Refining an antibody Fv against desulfoferrodoxin

Desulfoferrodoxin is a non-heme iron protein known for reducing superoxide, and this example comes from a bacterial candidate phylum. The site combines its N-terminal segment with nearby strands and loops.

Target sequence: MAPLIKKAIDKNNLTDSERKHIPFITRIETEVTVFCGDGITHPMEDDHWIIFIELFKNGESVEKITLKKTDEPKAVFTLADISDTDTITAHAFCNLHGIWESL

Starting Fv: VH: EVQLVQSGAEVKKPGESLRISCKGSGYTFTKYYIEWVRQMPGKGLEWMGDIDPDNSETNYSPSFQGHVTISADKSISTAYLQWSSLKASDTAMYYCARPYGENLPYLGYWGQGTLVTVSS VL: DIVMTQTPLSLPVTPGEPASISCKSSQSFSGSLGLGNWLTWYLQKPGQSPQLLIYWREVRISGVPDRFSGSGSGTDFTLKISRVEAEDVGVYYCQNYHKNTLTFGQGTKLEIK

Predicted structure:
Amino acid sequence: MAPLIKKAIDKNNLTDSERKHIPFITRIETEVTVFCGDGITHPMEDDHWIIFIELFKNGESVEKITLKKTDEPKAVFTLADISDTDTITAHAFCNLHGIWESL
Amino acid sequence: EVQLVQSGAEVKKPGESLRISCKGSGYTFTKYYIEWVRQMPGKGLEWMGDIDPDNSETNYSPSFQGHVTISADKSISTAYLQWSSLKASDTAMYYCARPYGENLPYLGYWGQGTLVTVSS
Amino acid sequence: DIVMTQTPLSLPVTPGEPASISCKSSQSFSGSLGLGNWLTWYLQKPGQSPQLLIYWREVRISGVPDRFSGSGSGTDFTLKISRVEAEDVGVYYCQNYHKNTLTFGQGTKLEIK
């Protein structure tokens, strides 16, 4: 079996699959928005969907939001304690294509 | 539609060799592992091992390492399970299976099974 | 190596009544992403190949009725059928994943009594 966590092979030249699955992070003050994906919206269908989006600060899980099949492939987190030196990453789990890590 | 079609039932004697097959269709064969699962008569499921058909890399259950060989021919979308010398204890139903999604450890598609009977 | 232990091994049920099947892992892998979370349930109906019912501990495959539910964490996992029907007869298997290895439970045979 291949590794469970998928990442972009070349972050400067994403495939369509990578753009759809990789969770993209937008930060405005204390609000962190994570969306799958970049210019291509991941499906939210009975047999193909994003099950959860999980946010990490400095490699540690902060919060995991479980999505319904009727939701957008999106999660919004409120983090009052974010500094410019913190590393923010996210995981998104696609039921067909695995767990993907943000850039 | 995704299908895994296995070769037919076999009746063999101890010491004989055997290769059974699993042909995948309705999907890109090289994108998914093929898993092999044994079910002895009246018993449960046992994972034997798998293969990545793209590069022929294999993983074996410790219980089956050295006892069977798993291989694939991606040019004809077919995986194989083979024995160089069968034993009576190899009598079982053998399933091939494919993950529901890429690189995911839940088996969404199963072949119909190949019954192998090994008796004197 | 991981051992998956199912209880009960035989489960006679009156139609319309609930059923519950336990699956226990010999090792816990909590704290690692994906470990133990890959707990999977299959049904093998008489004379058929196994079929996937539930993956990721609790997610039903498309087409599986909502009377089937999965739960659990750590080493302890449960499959529940809220109201057993005649087509539910067969052998139920749990399956876990760790380090490129799949491991099945021994199976639970569900029968109508």

HC and LC mark the antibody's heavy and light chains, and residues without either label belong to the target. Numbering runs sequentially along each chain. All structures and outcomes here are model predictions, untested by experiment. Each round is compared with the working design, the best so far.

Round 1 combines HC K31E with LC F29L, W56Y and E58D. Of the original residues, only LC Trp56 in CDR-L2 holds a steady contact, lying against Phe52 and Phe93. The variant scores above the start and becomes the working design. LC Tyr56 keeps both partners and adds Ile51, while LC Arg57 no longer sits near the like-charged Lys64. Either change could help, but no substitution can be credited alone.

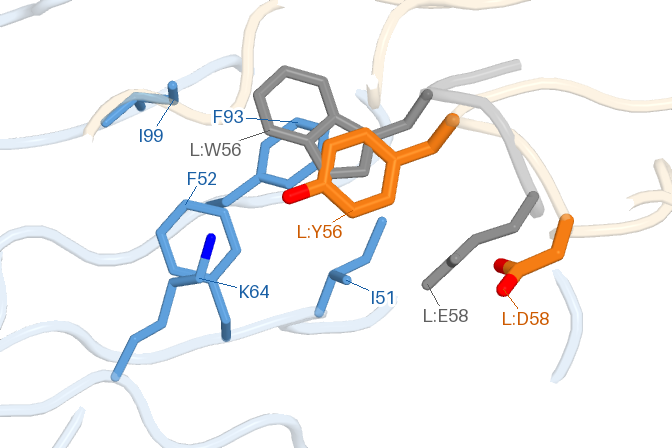
LC W56Y and E58D near Ile51, Phe52, Lys64 and Phe93, with old side chains gray, new ones orange and target residues blue. Dashes in these pictures mark polar contacts in a single prediction; some don't hold up in repeat predictions, and the text doesn't count them.

Round 2 makes HC Y100M and G101D in CDR-H3, plus LC Y97F in CDR-L3. HC Tyr100 rests on Leu96, HC Gly101 grazes Asn95 and Leu96, and LC Tyr97 contacts Met1. The calculation strongly disfavors the set. The model cannot place this variant reliably, so its contacts cannot explain why.

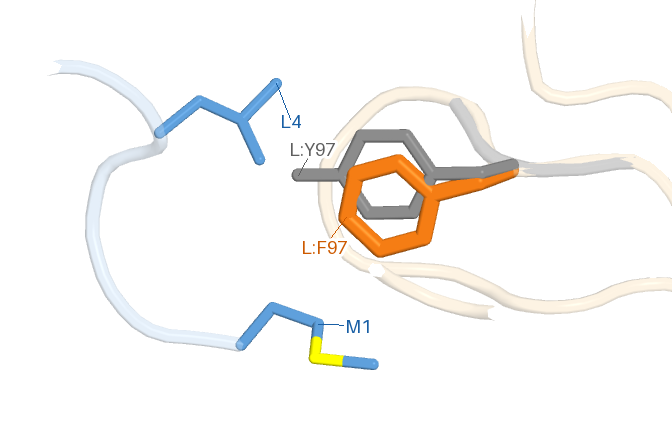
LC Y97F near Met1 and Leu4, overlaid on the earlier pose.

Round 3 tests LC V59A, shortening a CDR-L2 side chain that leans on Trp49. Computed binding is essentially unchanged, and valine stays. Alanine hardly reaches Trp49, but hydrogen bonds appear from LC Tyr55 to Trp49 and from HC Tyr100 to the Asp47 backbone, perhaps compensating.

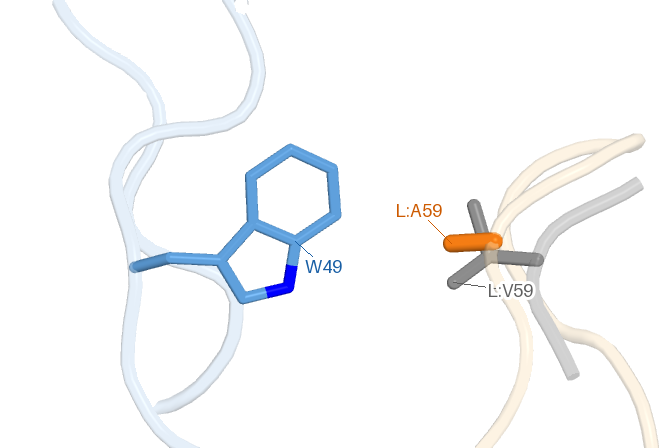
LC V59A beside Trp49.

Round 4 introduces HC L104G, HC Y106K and LC Y97G. In CDR-H3, HC Leu104 covers Phe93, Leu96 and Gly98, and HC Tyr106 hydrogen bonds to the Asn95 backbone, while LC Tyr97 meets Met1. The variant scores far below the working design. No dependable pose emerges, plausibly because so much nonpolar surface is removed at once.

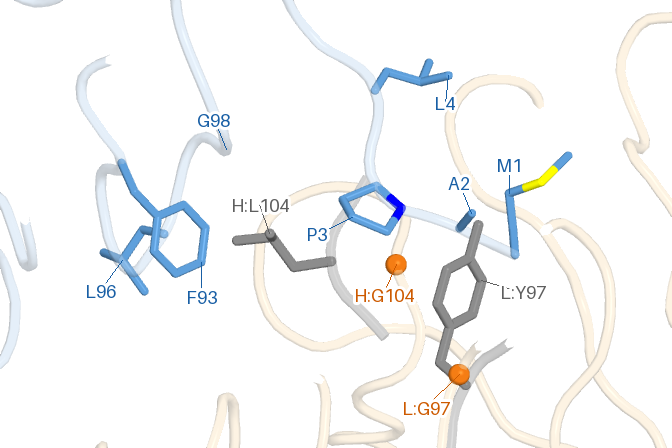
HC L104G and LC Y97G with Met1, Pro3, Phe93, Leu96 and Gly98.

Round 5 brings LC Y55H, at a framework tyrosine that both lies against Asn95 and hydrogen bonds to it. Computed binding goes down. The histidine touches Phe93 instead, and LC Arg57 again approaches Lys64. The shorter ring probably cannot reach where the tyrosine hydroxyl did.

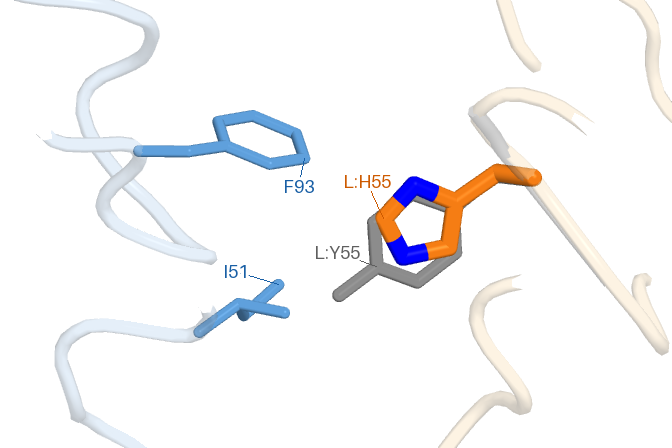
LC Y55H near Ile51 and Phe93, with the old binder overlaid on the new pose.

Round 6 joins HC N59T with LC V59I and L102P. HC Asn59 brushes Met1, LC Val59 contacts Trp49, and LC Leu102 has no lasting partner. This combination underperforms in silico. LC Ile59 adds Ile51, but the bond between LC Tyr55 and Asn95 disappears again, which may outweigh the extra packing.

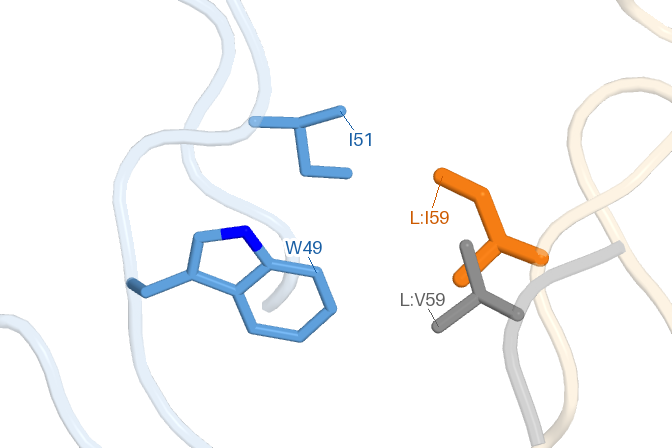
LC V59I with Trp49 and Ile51.

Round 7 is HC Y106S alone, replacing the tyrosine bonded to the Asn95 backbone. Computed binding falls sharply, and the model finds no convincing placement. Serine also has a hydroxyl, so the tyrosine's reach or bulk appears to be what matters.

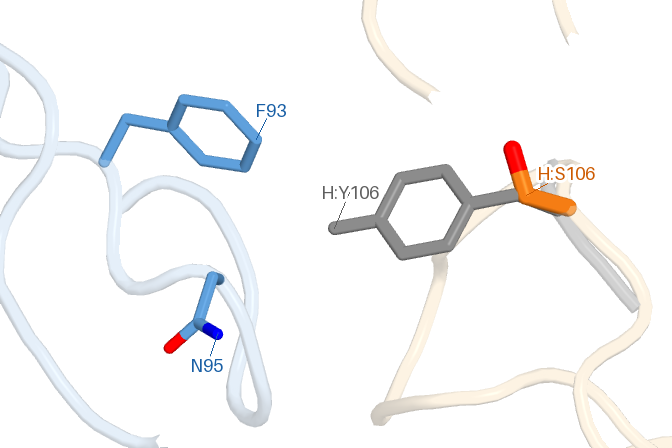
HC Y106S near Phe93 and Asn95, overlaid on the earlier pose.

Round 8 combines HC Y100H, L104Y and Y106E with LC N100S. The HC residues engage the stretch from Phe93 to Gly98, while LC Asn100 only skims Met1. The set is heavily disfavored by the calculation. Its pose is too uncertain to read, though round 7 suggests that losing HC Tyr106 could be enough.

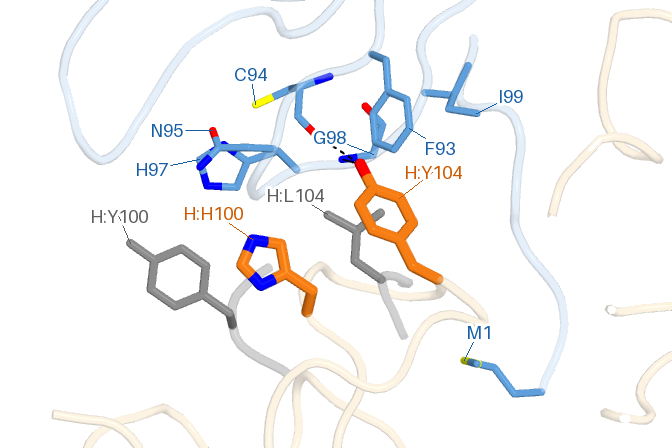
HC L104Y and Y100H with Met1, Phe93, Asn95 and Gly98.

Round 9 reverses a CDR-L2 charge with LC R57E, where the arginine has no steady target contact. The variant outperforms the working design in silico and replaces it. Glutamate finds no partner either, although HC Glu35 and HC Pro99 now meet Met1, and HC Pro105 meets Pro3. A negative charge may suit the neighborhood of Lys64, but direct contacts do not explain the gain.

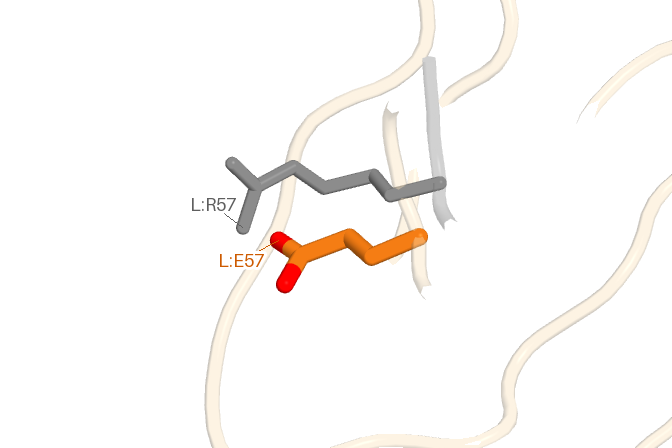
LC R57E, with no target residue close enough to draw.

Round 10 makes HC L104Q with LC W38Y and S62T. HC Leu104 spans Phe93, Leu96 and Gly98, LC Trp38 in CDR-L1 contacts Pro3, Phe93 and Ile99, and LC Ser62 in CDR-L2 hydrogen bonds to Asp46. Computed binding drops steeply. HC Gln104 retains only Phe93, LC Tyr38 retains only Pro3, and the hydrogen bonds to Asn95 vanish. Thinner packing over this nonpolar patch is a likely cause.

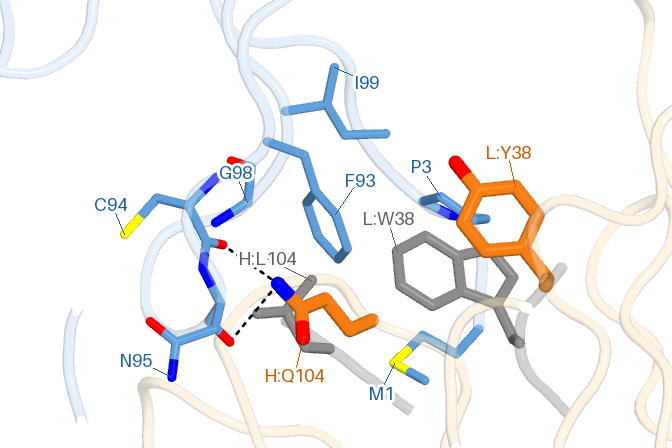
HC L104Q and LC W38Y with Pro3, Phe93, Asn95 and Ile99.

Round 11 tries HC E35L, N59Y and Y100Q with LC L33F. HC Glu35 contacts Met1 and HC Tyr100 contacts Leu96, while HC Asn59 and LC Leu33 only graze Met1 and Ile5, respectively. The variant scores below the working design. HC Tyr59 gains Met1 and Ala2, but packing on Leu96 fades and HC Asp50 loses its bond to the Met1 backbone. The gains apparently do not cover these losses.

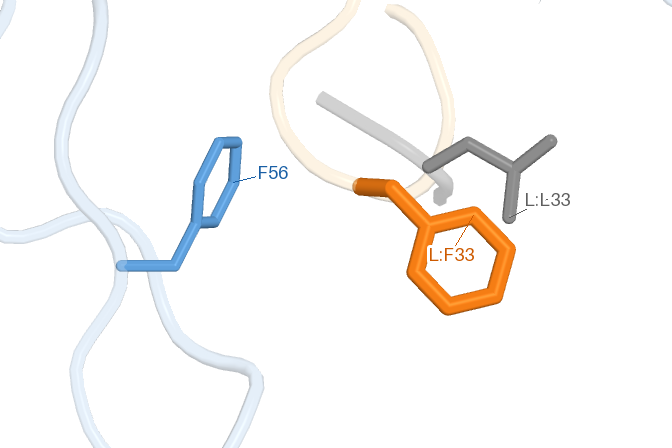
LC L33F near Phe56, with the old binder overlaid on the new pose.

Round 12 consists of HC Y33S, HC L104N and LC L33I. HC Tyr33 lies on Met1, HC Leu104 covers its nonpolar patch, and LC Leu33 brushes Ile5. It underperforms by a wide margin in silico. LC Ile33 reaches Phe56, but both new HC residues make only glancing contact, and LC Tyr55 loses its Asn95 bond. Small polar side chains seem poor replacements on these greasy surfaces.

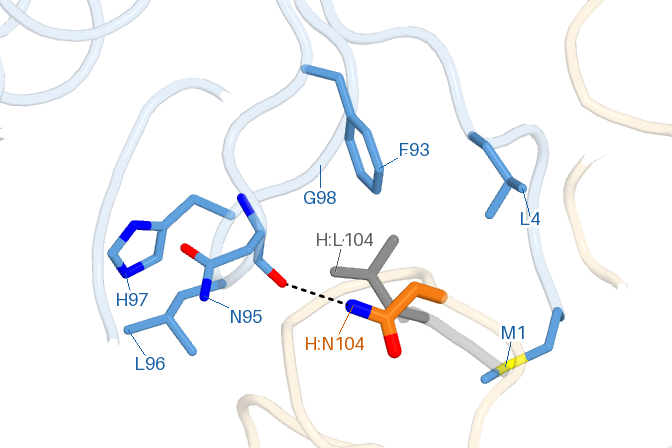
HC L104N among Met1, Phe93, Asn95 and Leu96.

Round 13 makes LC I61L, Y97W and N100F. LC Ile61 has no steady contact. In CDR-L3, LC Tyr97 bonds to the Met1 backbone and rests on Met1 and Pro3, while LC Asn100 skims Met1 and Ala2. The calculation favors the set, which becomes the working design. LC Trp97 keeps the bond and lies against Ala2 and Pro3, and LC Phe100 also covers Ala2. Larger aromatic faces may cradle the N-terminus better, though their separate effects are untested.

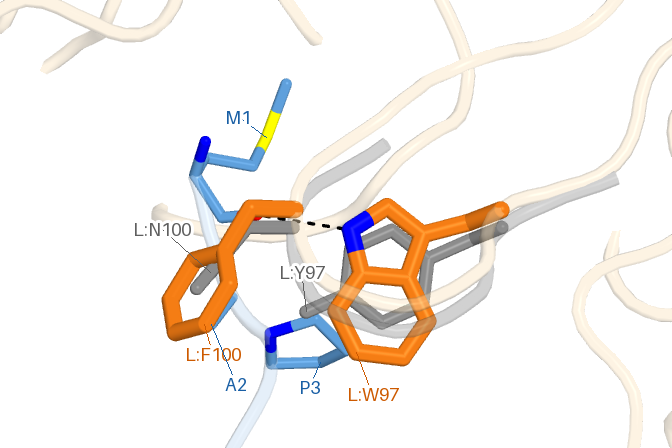
LC Y97W and N100F around Met1, Ala2 and Pro3.

Round 14 combines HC L104M with LC W38F and Y56W. HC Leu104 now contacts Leu96 and Gly98, LC Trp38 contacts Pro3 and Phe93, and LC Tyr56 contacts Phe52 and Phe93. The result scores well below the working design. HC Met104 trades Leu96 for Phe93 and Ile99, LC Phe38 loses Phe93, and LC Trp56 keeps the same partners. All remain hydrophobic, suggesting that shape matters too.

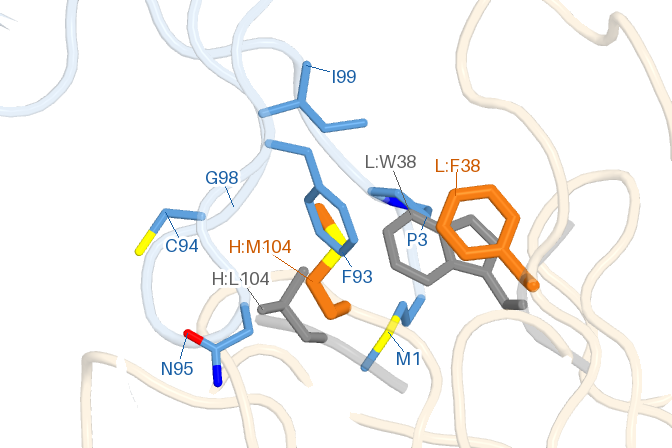
HC L104M and LC W38F with Pro3, Phe93, Gly98 and Ile99.

Round 15 tests HC N103L, at a CDR-H3 asparagine that lightly touches Met1 through Leu4. Computed binding goes down a long way. The leucine settles on Leu4, but HC Glu35 loses Met1, LC Trp38 loses Pro3, and LC Trp97 loses Ala2. The new contact may pull the N-terminal segment out of position.

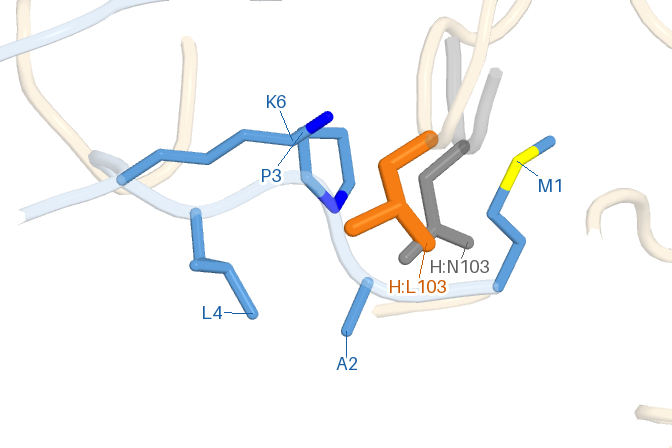
HC N103L beside Met1 through Leu4 and Lys6.

Round 16 is LC S62P, replacing a serine that hydrogen bonds to Asp46 and sits against Asp46 and Asp47. The calculation disfavors it. Proline keeps only Asp47. It cannot donate a hydrogen bond and it constrains the backbone, either of which could account for the decline.

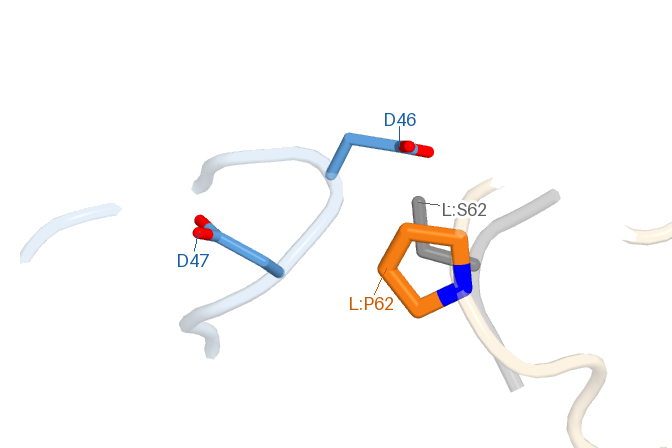
LC S62P with Asp46 and Asp47.

Round 17 makes HC Y100H and N103Y with LC Y56W and S62G. HC Tyr100 contacts Leu96 and bonds to the Asp47 backbone, HC Asn103 grazes the N-terminus, LC Tyr56 rests on Phe52 and Phe93, and LC Ser62 bonds to Asp46. The variant scores far below the working design. Both hydrogen bonds are lost, and HC Tyr103 lies on Leu4 and Lys6 while HC Glu35 leaves Met1. This echoes rounds 15 and 16, so several losses probably add up.

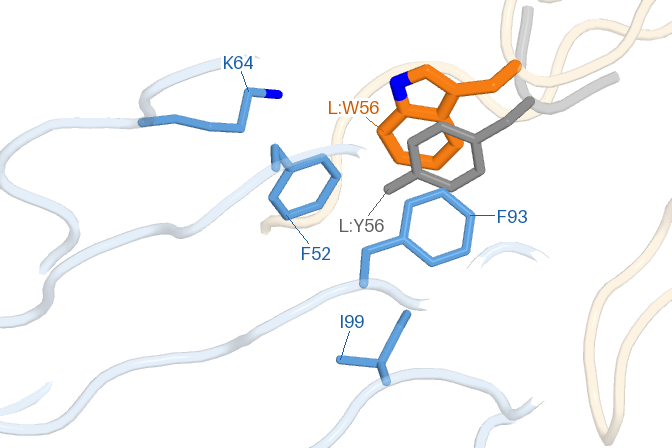
LC Y56W near Phe52, Lys64, Phe93 and Ile99.

The best design is the one from round 13, carrying HC K31E and LC F29L, W56Y, R57E, E58D, I61L, Y97W and N100F. It scores far above the start, with moderate confidence in its predicted interface.

Final Fv: VH: EVQLVQSGAEVKKPGESLRISCKGSGYTFTEYYIEWVRQMPGKGLEWMGDIDPDNSETNYSPSFQGHVTISADKSISTAYLQWSSLKASDTAMYYCARPYGENLPYLGYWGQGTLVTVSS VL: DIVMTQTPLSLPVTPGEPASISCKSSQSLSGSLGLGNWLTWYLQKPGQSPQLLIYYEDVRLSGVPDRFSGSGSGTDFTLKISRVEAEDVGVYYCQNWHKFTLTFGQGTKLEIK

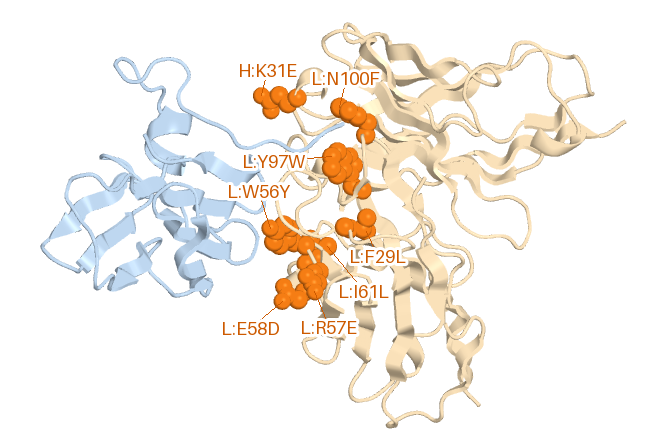
The final complex, with the target pale blue, the Fv pale orange and side chains that differ from the start as orange spheres.

The predictions favor tyrosines at HC 106 and LC 55 to hydrogen bond with Asn95, and serine at LC 62 for Asp46; each suffers when replaced alone. Evidence from combined substitutions supports HC Leu104 and HC Tyr100 over Leu96, LC Trp38 and LC Tyr56 against Phe93, and large aromatics at LC 97 and LC 100 around the N-terminus. HC Glu102, never varied, forms a salt bridge with Lys6.

They also prefer glutamate to arginine at LC 57 and tolerate alanine at LC 59. The changes to avoid are hydrophobic bulk at HC 103, replacement of HC Leu104, and added packing that costs the hydrogen bonds to Asn95.